# Fitting a nanobody to a helix and a strand edge

How does a binder grip a surface where greasy side chains lie among charged ones? This site, on a DUF541 domain-containing protein from Polyangium, mixes leucine, valine and alanine with glutamate and arginine, beside the exposed backbone of a strand. Covering the nonpolar groups is favorable, but polar groups that lose their water need new partners.

The target sequence is: MPKTKTTKLFALLATCALSAVSTPAFAVEDAEAEAAHHAEEKAESRIVTVQGLGEVMVTPDSMRTSVSVRARARTLAEAREEAGTKTQAVLTALEGLGIQALQVRTVEISVSPIHERQREGDDTPPQIIGYEAESRLSVALRNVEVDVLRAQGSRILDTALAAGANVVGGVQFFLNEPREAHRLALVAAVRDAQQNADVVAGASDVTLTGLKTISTETVQSYGYAQQAMISEDMVTSVGGFPVEPGEIQVSAQVTATFLFKE

The starting nanobody is: QVQLQESGGGLVQPGGSLRLSCAASGSIGDFNIMGWYRQTPGNQRELVATISMFGSTNYADSLKGRFTISRENAENTVYLQMNSLKPEDTAIYYCKYLQLYPNRASPYYWGQGTQVTVSS

A model of the two together, with the target as the first chain:
């Protein structure tokens, strides 16, 4: 009984029926898909791709460094015992500073043999003449004012050296929570990319019509000041090494593709 | 220039609670971080907590669970809810405002401080 409804459906909403009279429903859908494909290809050929850079300069609130306790002895047991004693002395001395934000952690403990120097022309394997034990400590001061970093940085290093550390690594200054600075750097990078696209479009006598794609190509989630290498040898040659935190840079980069028209 | 006005400090018994507030006024920018630091006599200021305009928080490890930072962006005001207070929490509490800028130095400002005293 609904034959007239089927006839109206074949008429395909009158306008579609006029199109369908000359083309089947599949051919109409295939033509629409092909037209969308051609529009997509044309849009892809009318693009401008630019990079944008963003930077945020902030005062650091944290520092970290690595210190080493090394001991050499004829036996493995003696080397380990001496390194352990020096390590405890360093830990006790750093705790004695009374700096509540200071974190000290043992990162690595190792023992390795010391070999005699190989003589030129001597084919005999070098003999073990002793052992070196090393305890590497991570020392960090987090979430403090920059004035605290300045005041305590040298004191932490000097205290570790005076208590028996043999090697002091470089000092890295950083932002303990850089996420918000990085988000602002991303905003700045997107703004920079837009400006670059506007410049290119203007010089090419075209009009930007929209953002097609955007991606972050390089992630620099943490900025840090240039570090100085601080070691027992460096301290000896120049006297005490002052710690002066500088501003750090948190950066972001984006790549953006814009559509344009003539 | 940003001005900070702290309030809410005072004397409280151990186990008690206080709520500090800090209102920022002046040239308030779109990207800023507000927070609380504290200082005891003979010591340097230490972080208590920070909060961004987007609600991201950062707490000193030793204070997690007892203190809660929050902010009201419409009023440019940050709050510190301090619960289960202990005598060692006695300090001057300072508000800090950090203005983030792209491609230039990011300035910071301190409040005058408010005294919190927890006496047994």
């Amino acid at each position: 009984m609904p034959k007239t409804k089927t006839t109206k459906l074949f008429a395909l909403l009158a306008t579609c029926a006029l199109s369908a009279v000359s083309t089947p429903a599949f051919a109409v859908e295939d033509a629409e898909a092909e037209a969308a494909h051609h529009a997509e290809e044309k849009a892809e050929s009318r693009i401008v791709t630019v990079q944008g850079l963003g930077e945020v300069m902030v005062t650091p609130d944290s520092m970290r460094t690595s210190v080493s306790v090394r001991a050499r002895a004829r036996t493995l047991a003696e080397a380990r015992e001496e390194a352990g004693t020096k390590t405890q002395a360093v830990l006790t001395a750093l705790e004695g500073l009374g700096i509540q934000a200071l974190q000290v952690r043992t990162v690595e403990i190792s023992v390795s043999p010391i070999h005699e120097r190989q003589r030129e022309g001597d084919d005999t394997p070098p003999q073990i003449i002793g052992y070196e034990a090393e305890s590497r400590l991570s020392v960090a001061l987090r979430n403090v004012e920059v004035d605290v970093l300045r005041a305590q940085g040298s004191r932490i290093l000097d205290t570790a050296l005076a208590a028996g550390a043999n090697v002091v690594g470089g000092v890295q200054f950083f932002l303990n929570e850089p996420r918000e600075a990085h988000r602002l750097a991303l905003v700045a990078a997107v703004r920079d990319a837009q400006q670059n696209a506007d410049v290119v479009a203007g010089a090419s006598d075209v009009t930007l019509t929209g953002l097609k794609t955007i991606s972050t190509e390089t992630v620099q989630s943490y900025g840090y000041a240039q570090q100085a290498m601080i070691s027992e040898d460096m301290v000896t040659s120049v006297g005490g090494f002052p710690v002066e935190p500088g501003e750090i840079q948190v950066s972001a980069q984006v790549t953006a593709t814009f559509l344009f028209k003539e | 220039q940003v001005q900070l006005q702290e309030s809410g400090g005072g004397l409280v018994q151990p186990g008690g609670s206080l709520r500090l507030s800090c209102a920022a006024s002046g040239s308030i920018g779109d990207f800023n971080i507000m927070g609380w630091y504290r200082q005891t006599p003979g010591n340097q200021r230490e972080l208590v907590a920070t909060i961004s305009m987007f609600g991201s928080t950062n707490y000193a490890d030793s204070l997690k669970g007892r203190f809660t930072i929050s902010r009201e962006n419409a009023e440019n005001t940050v709050y510190l809810q301090m619960n289960s207070l202990k005598p060692e929490d006695t300090a001057i509490y300072y508000c800090k405002y950090l203005q983030l800028y792209p491609n230039r130095a990011s300035p910071y400002y301190w409040g005058q401080g408010t005294q919190v005293t927890v006496s047994s």

All structures and binding outcomes here are computed, not measured. Residues are numbered sequentially along each chain, without an antibody numbering scheme. Each step makes its replacements in the parent sequence, the best design so far, and is judged against it. CDR1, CDR2 and CDR3 are the nanobody's variable loops.

## 1. Asn103Arg

What happens when Asn103Arg puts a long, positive side chain in CDR3? The variant underperforms the parent sequence by a wide margin in silico. Asn103 forms a backbone-to-backbone hydrogen bond with target Glu55, whereas the arginine variant cannot be placed reliably. Added bulk or charge may disturb the pairing, so a nearby glutamate is no promise of a salt bridge.

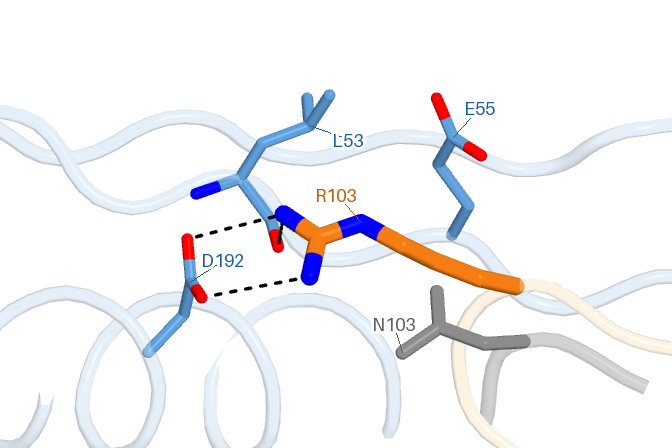
Asn103Arg is shown with the old side chain in gray, the new one in orange, and target Leu53, Glu55 and Asp192 in blue. Throughout, dashed lines are the polar contacts of just the one model drawn; the description keeps to bonds found in a majority of the models.

## 2. Phe31Asn

How does Phe31Asn, trading a CDR1 ring for a polar amide, fare? It underperforms in silico. Phe31 rests against Leu184 and Val187 on the target helix, and with asparagine no dependable binding arrangement emerges. A small amide is probably poor cover for this nonpolar patch.

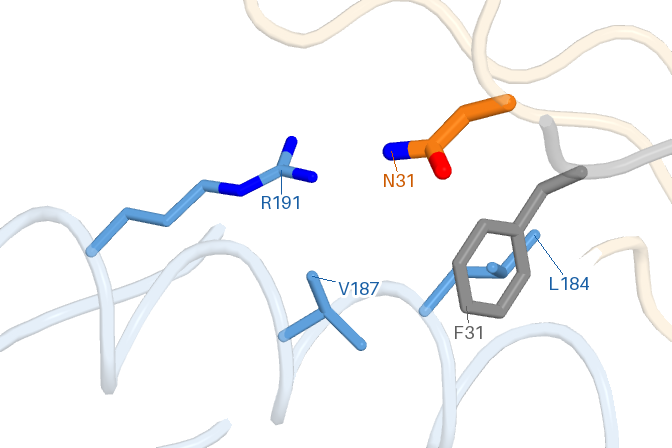
Phe31Asn is shown with target Leu184, Val187 and Arg191.

## 3. Ser106Asn and Tyr108Phe

What follows from pairing Ser106Asn with Tyr108Phe in CDR3? Together they underperform heavily in silico. Ser106 hydrogen-bonds to the backbone of target Met57 through both its own backbone and its hydroxyl, and lies against target Val58. Tyr108 meets target Thr59. The variant, missing both hydroxyls, has no trustworthy placement, and either replacement could be responsible.

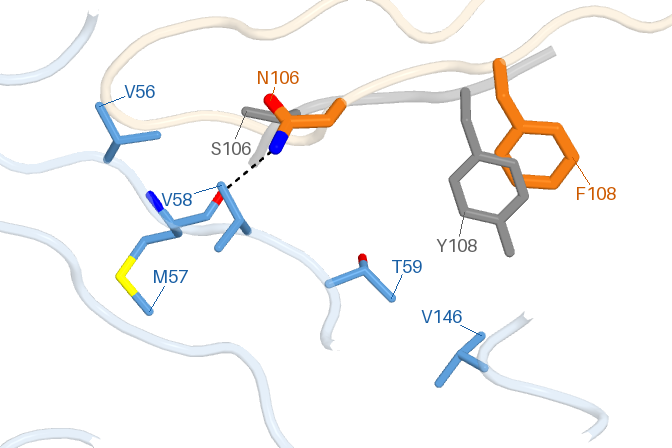
Ser106Asn and Tyr108Phe appear with target Val56, Met57, Val58, Thr59 and Val146.

## 4. Ser106Lys

And if that serine alone changes, as Ser106Lys? The design falls far short of the parent sequence in silico. The model no longer settles on a complex, and this time the loss traces to one position. Lysine probably cannot reproduce serine's short-range bond to target Met57, and may crowd the strand.

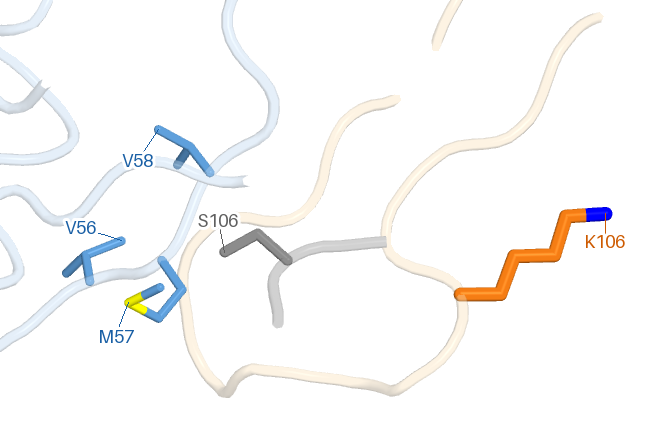
Ser106Lys is laid onto the parent's pose beside target Val56, Met57 and Val58.

## 5. Phe31Val and Arg104Val

What do Phe31Val in CDR1 and Arg104Val in CDR3 do together? They underperform severely in silico. The ring that covers target Leu184 and Val187 is gone, as is an arginine that only grazes target Met57, and the binder's position becomes uncertain. Step 2 makes the missing ring a suspect, but the effects are not separated. The starting design remains the parent sequence.

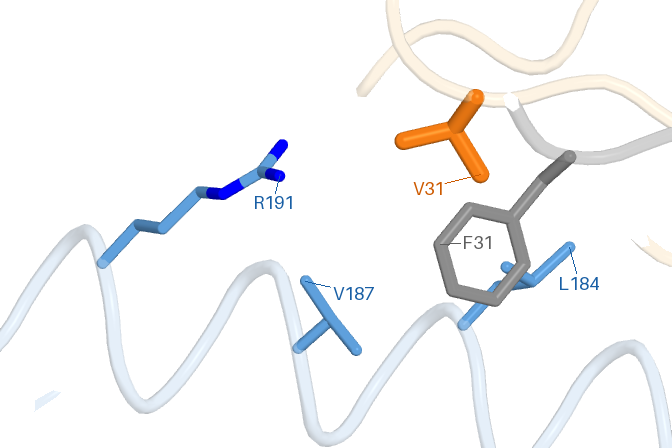
Phe31Val is drawn with target Leu184, Val187 and Arg191.

## 6. Phe54Glu and Ala105Leu

How does the design respond to Phe54Glu in CDR2 with Ala105Leu in CDR3? It outperforms the parent sequence in silico, and both replacements are carried forward. Ala105 only brushes target Met57 and Glu247, while leucine settles against both and against target Val58. Phe54 has marginal contact with target Glu180, and Glu54 finds no lasting partner.

The binder also shifts. Its framework gives up contacts from Gln44, Arg45 and Leu47 to target Val148, Glu145 and Asn143, respectively. Binder Tyr37 now meets target Asn143, and binder Asn43 and Gln44 hydrogen-bond to the target backbone at Gln100 and Ala101. Leucine's reach is a plausible source of the gain, though neither replacement is tested alone.

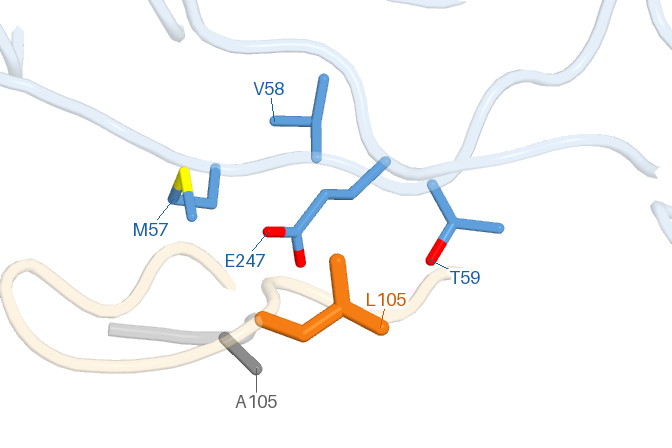
Ala105Leu is shown among target Met57, Val58, Thr59 and Glu247.

## 7. Phe31Trp

What comes of enlarging the CDR1 ring with Phe31Trp? Tryptophan outperforms phenylalanine in silico and joins the parent sequence. In the shifted complex, Phe31 leans only on target Leu184, while Trp31 covers target Val187 too. The broader ring seems better suited to spanning nonpolar side chains one helical turn apart.

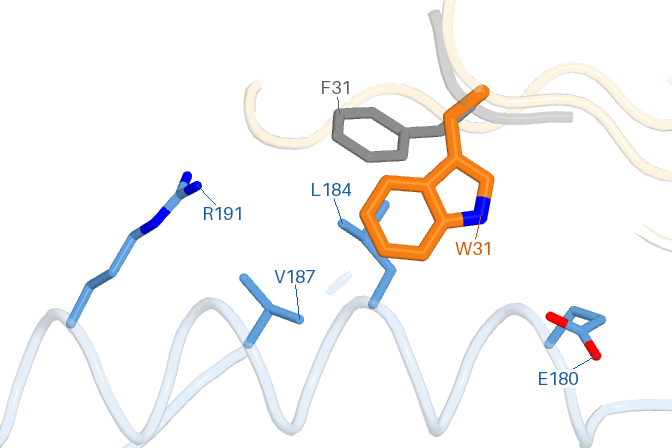
Phe31Trp appears with target Glu180, Leu184, Val187 and Arg191.

## 8. Pro102Val

What if Pro102Val exchanges a rigid CDR3 proline for a branched side chain? This design outperforms its parent in silico and takes its place. Proline merely skims target Glu55 and Leu184, but valine nestles against target Leu184 and Ala188. Fuller nonpolar contact, perhaps helped by a freer backbone, may explain the gain.

In the framework, Gln44 and Leu47 return to target Val148 and Asn143, and Arg45 forms a salt bridge with target Glu145. Binder Tyr37 leaves target Asn143, and Gln44 releases target Ala101 and Gln103.

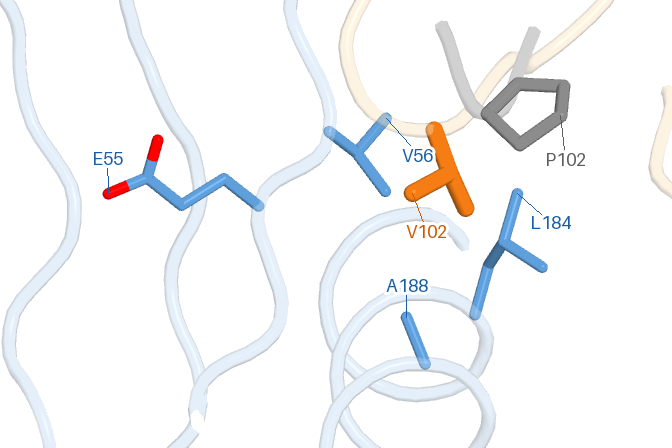
Pro102Val is drawn with target Glu55, Val56, Leu184 and Ala188.

## 9. Tyr101Phe

What is the effect of removing a CDR3 hydroxyl with Tyr101Phe? The variant roughly matches the parent sequence in silico, and tyrosine stays. Either ring makes only glancing contact with target Glu55, Val56, Met57 and Leu184, suggesting that the hydroxyl contributes little.

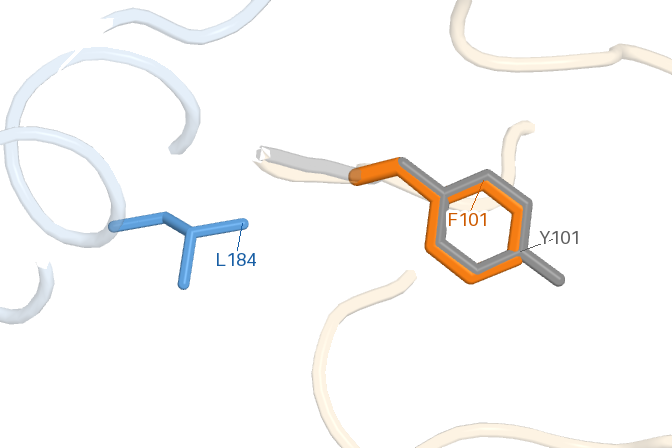
Tyr101Phe is shown beside target Leu184.

## 10. Trp31Ile and Arg104Val

Where does Trp31Ile in CDR1, combined with Arg104Val in CDR3, leave the design? It underperforms in silico and is set aside. Trp31 by now spans target Arg183, Leu184 and Val187, of which isoleucine keeps only Leu184. Position 104 still just grazes target Met57, while binder Leu100 loses contact with target Val56. Reduced coverage of the helix is a likely cause, although Arg104Val may contribute.

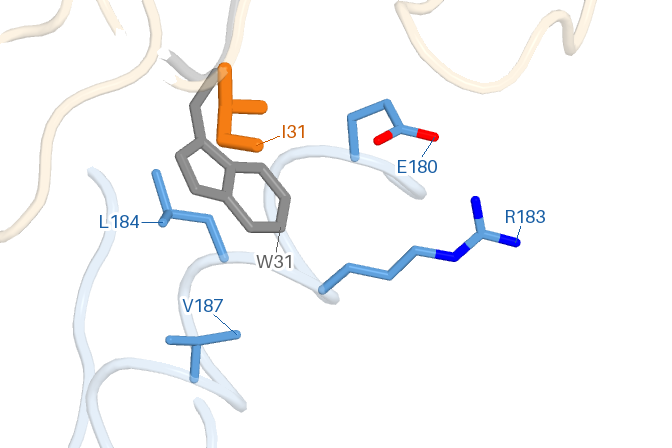
Trp31Ile appears with target Glu180, Arg183, Leu184 and Val187.

## 11. Asn103Gly and Arg104Glu

What happens when Asn103Gly removes a CDR3 side chain and Arg104Glu reverses the charge next door? The pair performs about level with the parent sequence in silico and is not kept. Glycine preserves the backbone hydrogen bond to target Glu55, and position 104 stays at the fringe of target Met57. Binder Leu100 again loses target Val56, here without evident cost. Unless the replacements offset each other, position 103 seems to work through its backbone, which glycine retains and arginine may displace.

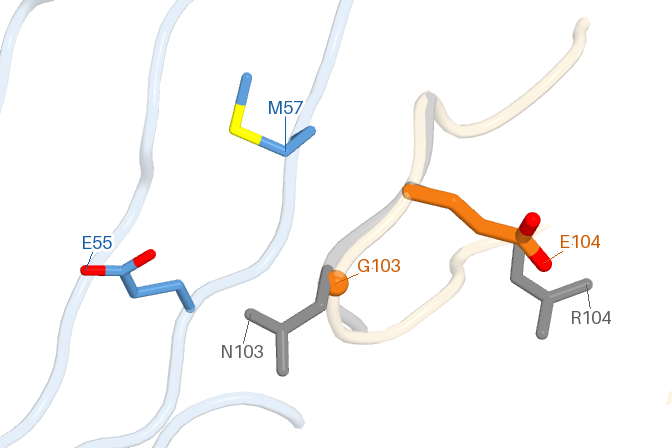
Asn103Gly and Arg104Glu are shown with target Glu55 and Met57.

## 12. Asn58Ser

How does shortening a polar CDR2 side chain with Asn58Ser turn out? Performance in silico is essentially unchanged, so Asn58 remains. Both residues sit against target Glu177, a loop residue that appears to accept either small polar neighbor.

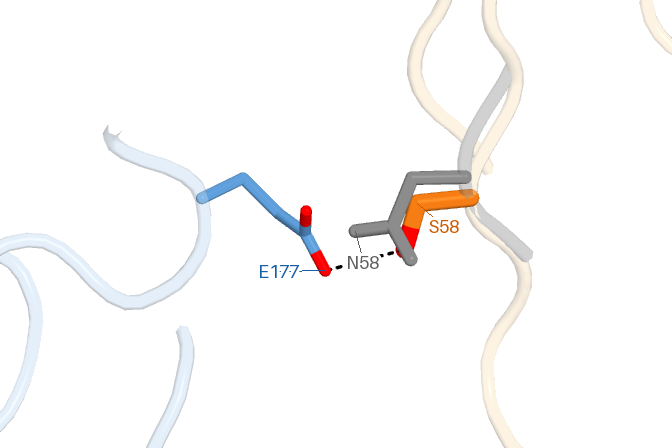
Asn58Ser is drawn beside target Glu177.

## 13. Leu100Lys

What does Leu100Lys, adding a positive charge to CDR3, bring? It underperforms drastically in silico. Leu100 fits between target Val56 on the strand and target Glu180 and Ala181 on the helix, and the lysine variant yields no reliable complex. Despite the glutamate, this niche is largely nonpolar, and burying a charge there is probably costly.

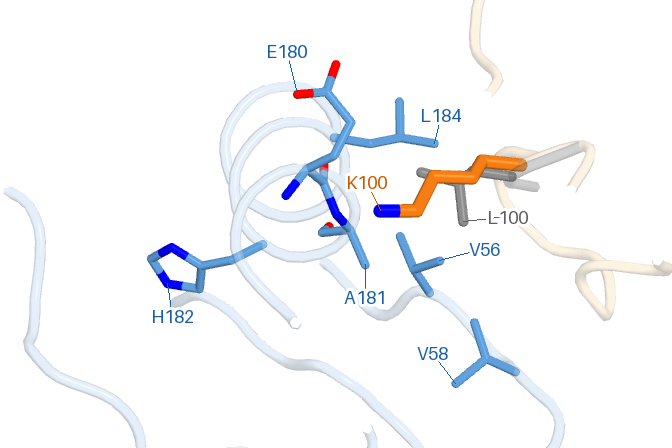
Leu100Lys is laid onto the parent's pose among target Val56, Val58, Glu180, Ala181, His182 and Leu184.

## 14. Ser52Pro

How does Ser52Pro, which constrains the CDR2 backbone, compare? It is about even with the parent sequence in silico, and serine is retained. Proline rests against target Glu180 just as serine does, so this contact apparently needs no hydroxyl.

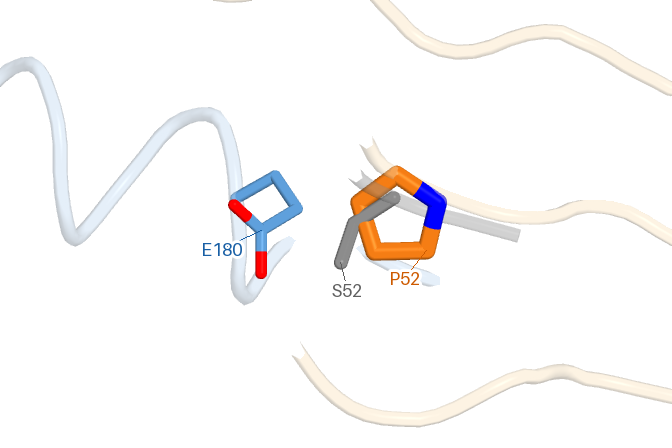
Ser52Pro is shown next to target Glu180.

## 15. Thr57Lys

What results when Thr57Lys places a positive charge in CDR2? The design holds roughly level in silico, and the parent sequence stands. Threonine and lysine alike scarcely reach target Arg179, so the new charge can presumably stay in water.

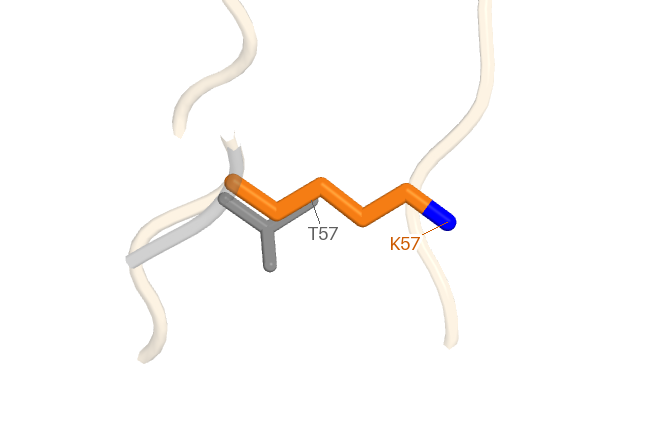
Thr57Lys is shown with no target residue close enough to be drawn.

## 16. Leu100Phe

What about Leu100Phe, which swaps a branched CDR3 side chain for an aromatic one? It greatly underperforms the parent sequence in silico. Phenylalanine keeps target Val56 but exchanges target Glu180 and Ala181 for Leu184, and the binder moves. Trp31 leaves target Arg183 and gains target Ala188 and Arg191, while binder Ile33 gains target Leu184. Framework Gln44 and Leu47 lose target Val148 and Asn143. The ring probably does not fit leucine's niche, and the new contacts do not appear to compensate.

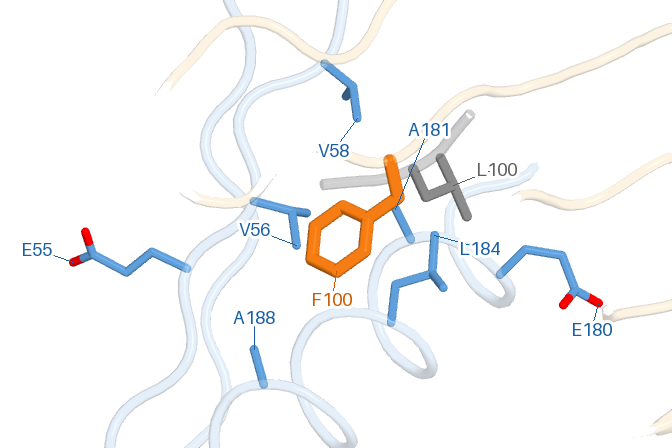
Leu100Phe appears with target Glu55, Val56, Val58, Glu180, Ala181, Leu184 and Ala188.

## The resulting design

The best design comes from step 8 and carries Phe31Trp, Phe54Glu, Pro102Val and Ala105Leu. It far outperforms the starting nanobody in silico, and its interface is predicted with confidence.

Its sequence is: QVQLQESGGGLVQPGGSLRLSCAASGSIGDWNIMGWYRQTPGNQRELVATISMEGSTNYADSLKGRFTISRENAENTVYLQMNSLKPEDTAIYYCKYLQLYVNRLSPYYWGQGTQVTVSS

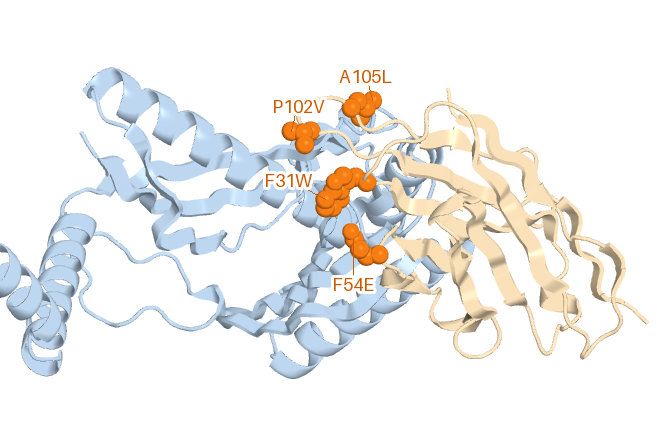
The whole final complex is shown with the target in pale blue, the binder in pale orange, and side chains that differ from the start as orange spheres.

## What this target wants from a binder

The predictions favor nonpolar side chains sized to their places. A broad aromatic at binder position 31 covers target Arg183, Leu184 and Val187, valine at 102 meets target Leu184 and Ala188, and leucine at 100 fits between helix and strand. Leucine at 105 reaches target Val58 and Glu247, though its predicted benefit is inseparable from that of Glu54, which ends up near the like charge of target Glu180.

They also favor backbone pairing from binder positions 103 and 106 to target Glu55 and Met57, with asparagine or glycine at 103 and serine at 106. Framework contacts, including the salt bridge from Arg45 to target Glu145, complete the modelled interface. Binder positions 52, 57, 58 and 101 tolerate the replacements tried without gaining from them.

For predicted binding, the things to avoid are a smaller, nonaromatic side chain at 31, an aromatic ring at 100, and long, positive side chains at 100, 103 or 106, however inviting the target's glutamates look.